# Minibinder variants against dihydroneopterin aldolase

The target was dihydroneopterin aldolase from Gammaproteobacteria.

Target sequence: MSDSVLIEGLAVETVVGVYDWEREVDQRLMVDLEMAWDNRVPGASDDVRDALDYAAVSARVVACLQALKPRLLEHGAEALATDLQDAFGIAWLRLTLKKPGAVPEAQWVGVRIERGAR

Starting binder sequence: GVRLDGFPAEEVLVIDDGEIRTRYIVFDKNGNVVYVVTFRADASQETRREMLEYAKRVARRYASQ

In silico complex, binder last:
Amino acid sequence: MSDSVLIEGLAVETVVGVYDWEREVDQRLMVDLEMAWDNRVPGASDDVRDALDYAAVSARVVACLQALKPRLLEHGAEALATDLQDAFGIAWLRLTLKKPGAVPEAQWVGVRIERGAR
Amino acid sequence: GVRLDGFPAEEVLVIDDGEIRTRYIVFDKNGNVVYVVTFRADASQETRREMLEYAKRVARRYASQ
């Protein structure tokens, strides 16, 4: 099945990067998530307990990255994917982690990963 | 917020846990926020100087739009 729950453009302010100054500031990252979820069940029941709680997922994303304070976007993406799959039972996700300002001539640079199976 | 001279960017003071922190915000030509950096309370003066110059470099992409 190809049903998903989406979160796009989620802003997270955290310490990110390898440079000394980066360890002394919070920078805004943007997160896009696509998470496999059988929406037919909550679609039929209209029961929030059957749905993937995207507000809770969003809060978890913020908390995870703020605690992690990653040096590399790759590590941030990997750790976040693992945390979300474990916490919410998400069989498959696609995650894009974007860092504006990392290359001044670019609008943003980022990494995209897919983990698990649909 | 105070406009950075000649750039599409602002310096903003925010209060976090009773401490004042400096934030730089960069805008595109349409007014959308495209970059945000906020100094932690214990950021060094060297970092503050370097980050101001870095924010200007990022903002330069949008200054000629």

All structures and effects on binding described here were predicted by a model, not measured in an experiment.

Trial 1. Y54Q/R61G changed two residues on the binder's helix. Tyr54 had lain against target Trp21, Gly101 and Pro104, and Arg61 against target Glu105 and Ala106, each also hydrogen-bonding to the target backbone. The variant underperformed the starting design in silico. It could not be placed on the target with confidence, perhaps because the smaller residues left the helix poorly anchored.

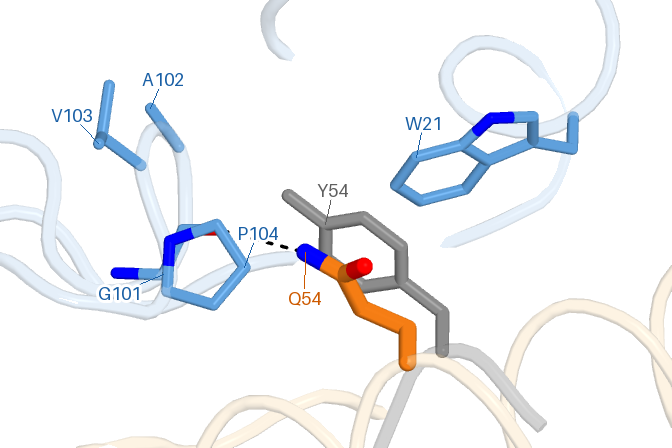
Y54Q, with the old side chain in gray, the new one in orange, and target Trp21 and Gly101 to Pro104 in blue. In every panel, a dashed line is a polar contact in that particular model; the description keeps to bonds found in a majority of the models.

Trial 2. F39Y/M51R replaced binder Phe39, which had rested on target Val25, and binder Met51, which had touched target Trp21. Predicted affinity fell sharply, and no reliable complex emerged. Burying a long, charged arginine beside the tryptophan was a plausible cause, although the added hydroxyl at position 39 may also have contributed.

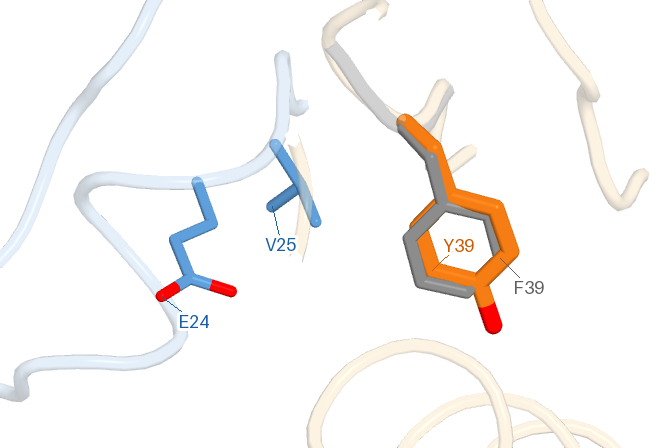
F39Y beside target Glu24 and Val25.

Trial 3. V36W/R40N altered two binder residues that paired with the target backbone, Val36 at target Arg28 and Arg40 at target Glu24. Arg40 had also touched target Val15 and Val25 and formed a salt bridge with Asp26. The predicted effect was strongly negative. The binding geometry was left uncertain, but a bulky tryptophan could have disrupted the pairing of the strands.

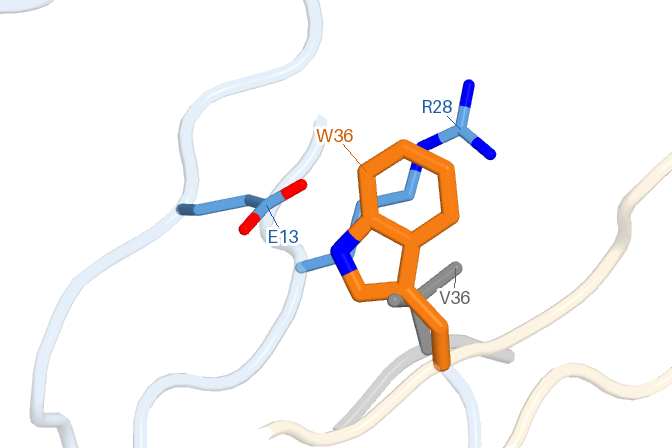
V36W with target Glu13 and Arg28.

Trial 4. Y35V/S44F exchanged two of the binder's hydroxyl-bearing residues. Tyr35 had hydrogen-bonded to target Gln27 and covered Pro100 and Gly101, while Ser44 had hydrogen-bonded to target Glu24. The pair was predicted to weaken binding greatly and gave no trustworthy arrangement. Neither new side chain could form hydrogen bonds, so either might have been responsible.

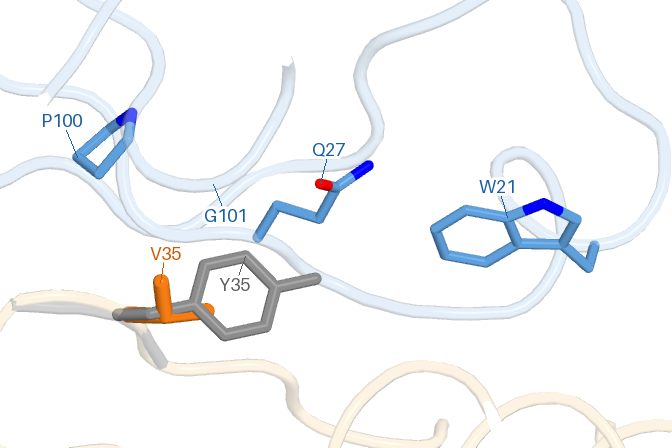
Y35V among target Trp21, Gln27, Pro100 and Gly101.

Trial 5. R21A shortened binder Arg21, a strand residue that had formed a salt bridge with target Asp26. This substitution alone underperformed by a wide margin in silico. The binder no longer had a well-defined position, suggesting that the charge pair helped hold it in register.

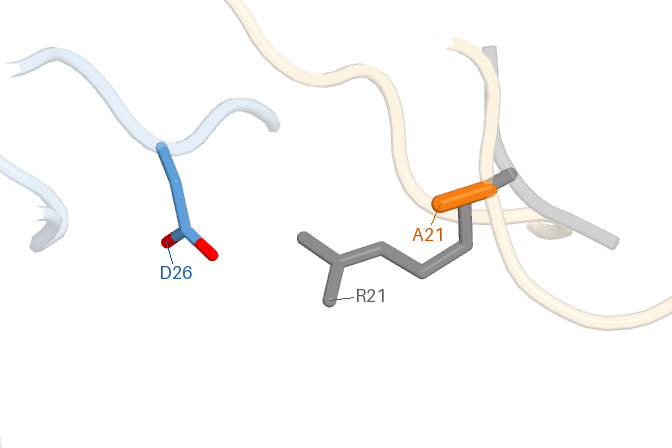
R21A opposite target Asp26.

Trial 6. M51A trimmed the methionine on the binder's helix that had touched target Trp21. Predicted affinity rose markedly, and the variant became the running best. Ala51 still touched the tryptophan, now joined by binder Glu50, and binder Tyr35 and Val37 settled against target Gln27. Tyr35 lost its contact with target Gly101, as did binder Tyr54 with target Pro104. The methionine had probably crowded the indole ring, whereas a methyl group let the helix seat around it.

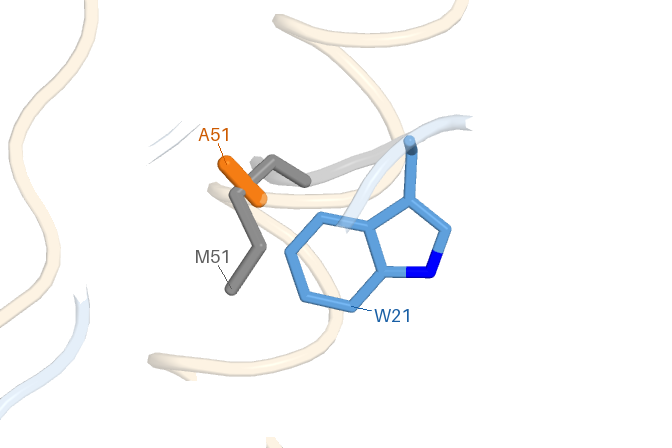
M51A next to target Trp21.

Trial 7. F7L/F39P replaced binder Phe7, a loop residue without lasting target contact, and Phe39, which had met target Val25 from the end of a strand. The predicted effect was positive, and both substitutions were carried forward. Leu7 made no stable contact, and Pro39 stayed on Val25. Binder Arg40 regained its contact with target Val15 and its backbone bond to Glu24. Binder Tyr35 shifted its packing from target Gln27 to Gly101, which binder Val58 left. Proline may have steadied the neighbouring backbone, but its effect was not isolated.

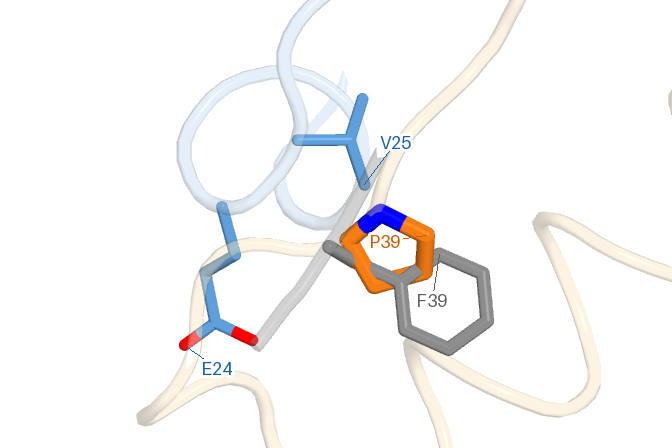
F39P beside target Glu24 and Val25.

Trial 8. V33Y/S44Y put tyrosines in two binder loops, where Val33 had grazed target Arg28 and Ser44 had hydrogen-bonded to target Glu24. The variant heavily underperformed the running best in silico. Tyr33 remained marginal, while Tyr44 made no lasting contact. Binder Thr47 also lost its hydrogen bond to Glu24, and binder Asp42 came near that like-charged residue. The loop around position 44 probably needed a small polar side chain to hold the glutamate.

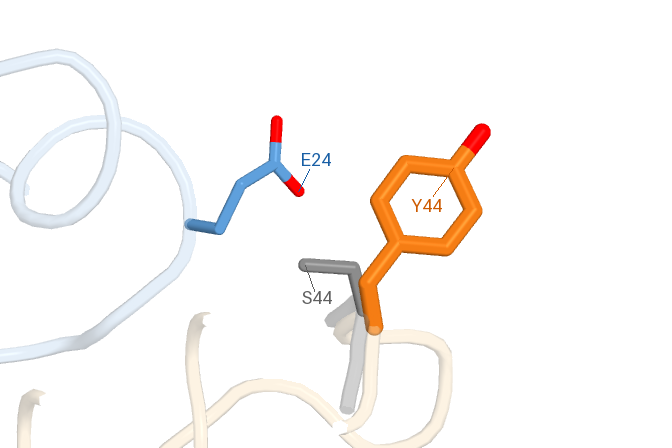
S44Y near target Glu24.

Trial 9. T47A/R61W changed opposite ends of the binder's helix. Thr47 had touched target Trp21 and hydrogen-bonded to Glu24, and Arg61 had touched target Glu105 and Ala106, bonding to the backbone of the former. The pair outperformed the running best in silico and was kept. Ala47 lay against Trp21 and Glu24, and Trp61 against target Pro104 and Glu105, both without the earlier hydrogen bonds. A closer fit at position 47 or an aromatic ring on the proline could have outweighed those losses.

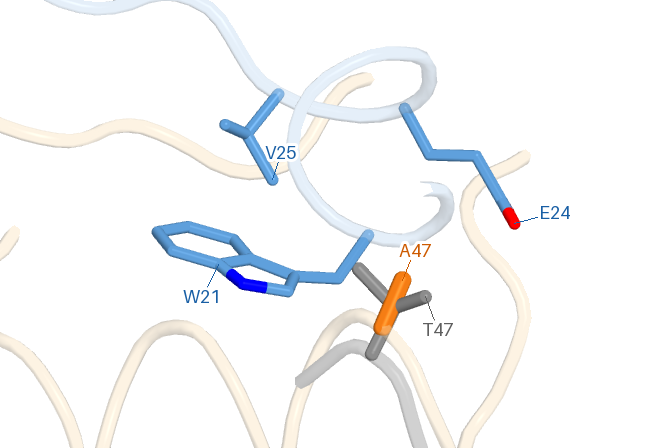
T47A with target Trp21, Glu24 and Val25.

Trial 10. R40N replaced binder Arg40, which had touched target Val15, Glu24 and Val25, paired with Asp26 and sat near the like-charged Lys69. Predicted affinity was essentially unchanged, so the running best stood. Asn40 kept the backbone pairing with Glu24 and added a side-chain hydrogen bond to that residue's backbone. This bond, with relief from Lys69, may have offset the lost salt bridge. The result pointed toward V36W as the problem in trial 3, though on a different background.

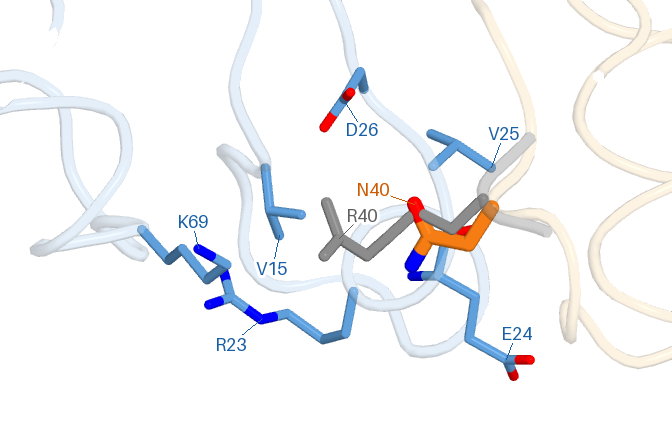
R40N among target Val15, Glu24, Val25, Asp26 and Lys69.

Trial 11. R21E/Y35R changed binder Arg21, the partner of target Asp26, and binder Tyr35, which had contacted target Gln27, Pro100 and Gly101. Together they were predicted to weaken binding severely. Glu21 faced the like-charged Asp26, and Arg35 retained only Pro100. Binder Arg23 lost its salt bridge to target Glu13, and binder Val36 its backbone bond to target Arg28. Charge repulsion was a likely cause, consistent with trial 5, although losing the tyrosine may have added to it.

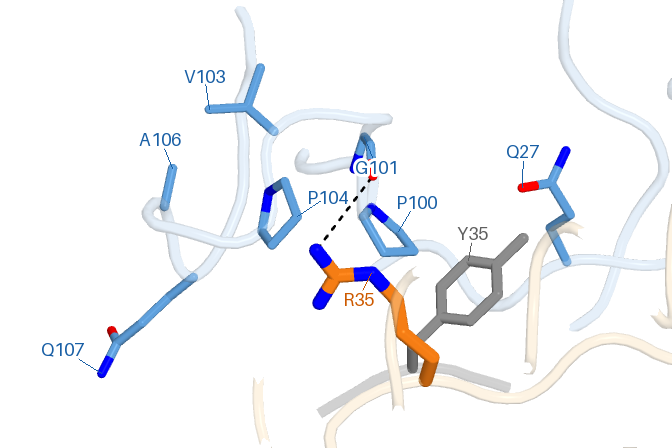
Y35R with target Gln27, Pro100, Gly101 and nearby loop residues.

Trial 12. D42N/Y54H altered binder Asp42, which had only brushed target Glu24, and binder Tyr54. The tyrosine had touched target Trp21, Gly101 and Pro104 and hydrogen-bonded to the backbone of Gly101 and Ala102. The predicted effect was neutral, and neither substitution was kept. Asn42 remained peripheral, His54 preserved the Trp21 contact and the Gly101 bond, and binder Val58 reached Gly101. A smaller polar ring apparently did much of the tyrosine's work.

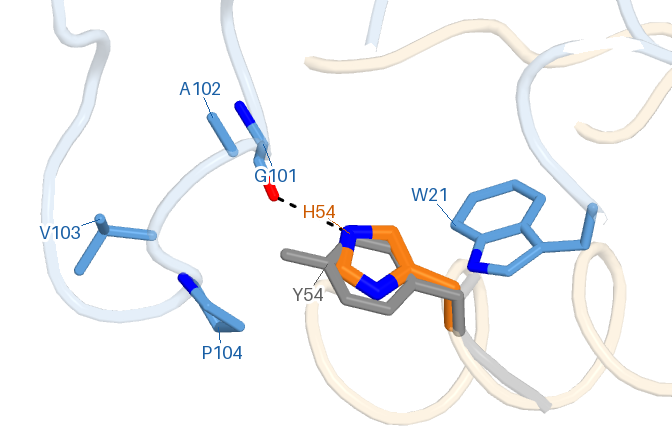
Y54H with target Trp21 and Gly101 to Pro104.

Trial 13. Y54H alone replaced the binder tyrosine lying between target Trp21 and the Gly101 loop. It performed about level with the running best in silico and was not adopted. His54 again touched Trp21 and bonded to Gly101, suggesting that the tyrosine's contacts with target Ala102 and Pro104 were dispensable and that D42N had mattered little.

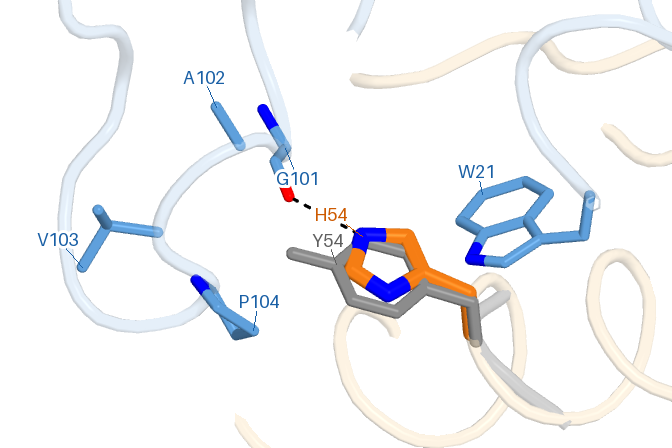
Y54H beside target Trp21, Gly101, Ala102 and Pro104.

Trial 14. R57L exchanged binder Arg57, a helix residue that had leaned on target Pro104. Predicted affinity held steady, leaving the running best in place. Leu57 touched the same proline, although binder Tyr54 no longer did. The position seemed to contribute through its hydrocarbon portion, with little need for charge.

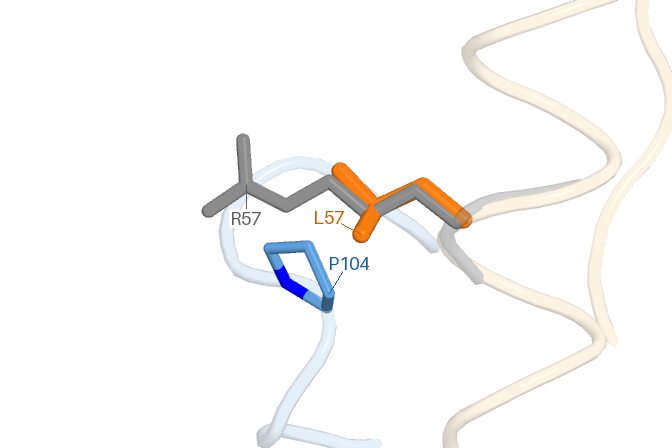
R57L next to target Pro104.

Trial 15. R40S/W61R replaced binder Arg40, which had spanned target Val15 and Glu24 to Asp26, and binder Trp61, which had covered target Pro104 and Glu105. The predicted effect was negative. Ser40 kept only hydrogen bonds to the Glu24 backbone, while Arg61 resumed its original contacts with target Glu105 and Ala106 and missed Pro104. Since position 40 had tolerated asparagine, losing the tryptophan was the likelier cause, though serine was not tested alone.

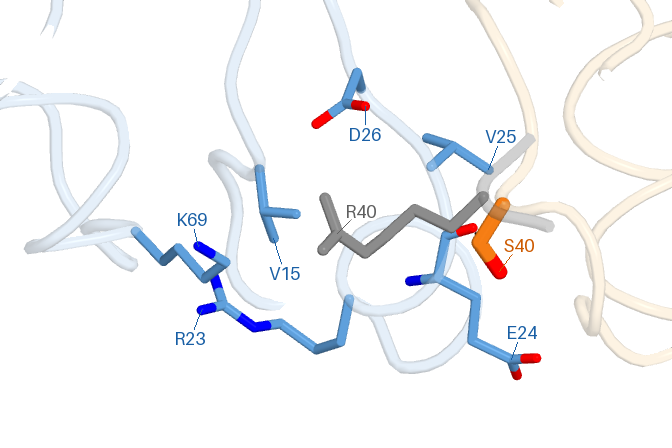
R40S among target Val15, Glu24, Val25, Asp26 and Lys69.

Trial 16. A47Y/V58R enlarged two residues on the binder's helix, Ala47 against target Trp21 and Glu24, and Val58 against target Pro104. Predicted affinity fell steeply. Tyr47 additionally reached target Asp20, Arg58 bonded to the target backbone at Pro104 and Ala106, and binder Trp61 and Tyr62 met target Gln107. However, binder Ser44 lost a hydrogen bond to Glu24, and binder Val37 and Tyr54 parted from target Gln27 and Pro104, respectively. The added bulk may have displaced the binder even as it created new contacts.

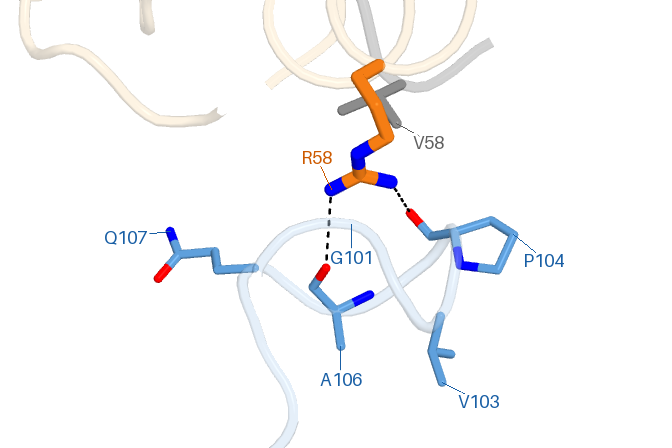
V58R with target Gly101, Val103, Pro104, Ala106 and Gln107.

Trial 17. P39V/Y54H changed binder Pro39, which had rested on target Val25, and binder Tyr54, between target Trp21 and the Gly101 loop. Binding was predicted to stay about the same, and the running best was retained. Val39 held Val25, His54 behaved as before, and binder Val58 touched Gly101. Binder Arg40 moved away from target Val15, Asp26 and Lys69, another sign that its side-chain contacts were probably optional.

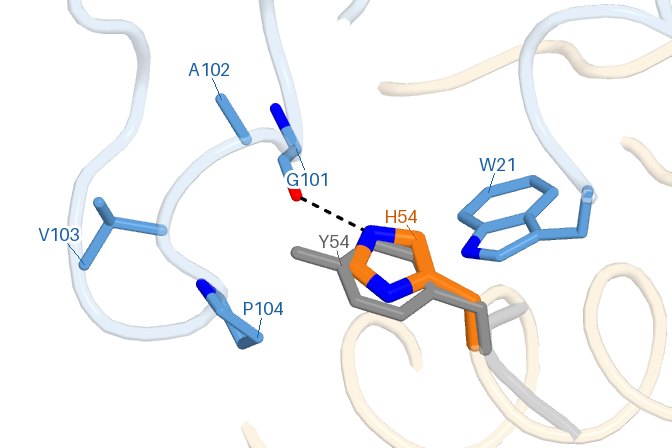
Y54H near target Trp21 and the loop from Gly101 to Pro104.

Trial 18. A47S/A51E replaced the two binder alanines facing target Trp21, of which Ala47 had also touched target Glu24. The variant underperformed greatly in silico, and no dependable complex was obtained. A larger, charged residue at position 51 probably fitted poorly against the indole ring, though the serine's share could not be separated.

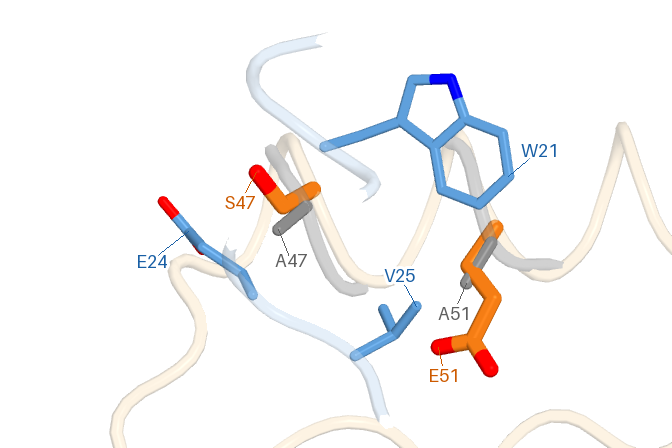
A47S/A51E with target Trp21, Glu24 and Val25.

The best design overall came from trial 9 and carried F7L/F39P/T47A/M51A/R61W. It far outperformed the starting design in silico, and its interface was modelled with confidence.

Final binder sequence: GVRLDGLPAEEVLVIDDGEIRTRYIVFDKNGNVVYVVTPRADASQEARREALEYAKRVARWYASQ

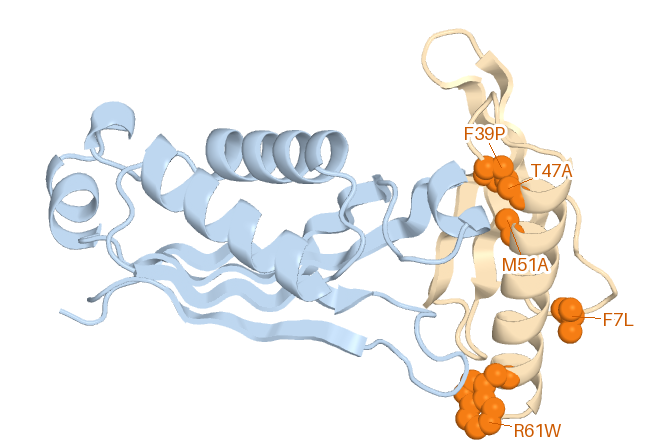
The final complex, with the target in pale blue, the binder in pale orange and the side chains that differ from the start as orange spheres.

The predictions favored a binder whose backbone at positions 36, 38 and 40 paired with target Arg28, Asp26 and Glu24. Around that pairing, they favored binder Arg21 opposite target Asp26 and appeared to prefer a small hydrogen-bonding residue at 44 for target Glu24. The best design also kept binder Arg23 opposite target Glu13 and binder Tyr35 on target Gln27 and Pro100.

On the binder's helix, the clearest predicted gain came from alanine at 51, which seemed to leave room for target Trp21. Alanine at 47 and tryptophan at 61, over target Pro104, were favored on the evidence of paired substitutions only. Position 54 suited a hydrogen-bonding ring, either tyrosine or histidine. Position 39 accepted proline or valine, 40 arginine or asparagine, and 57 arginine or leucine.

The predictions argued against removing the positive charge at binder position 21. With less certainty, because the substitutions came in pairs, they also disfavored large aromatics at 36, 44 or 47, charged residues at 51 or 58, and loss of the rings at 35 or 54.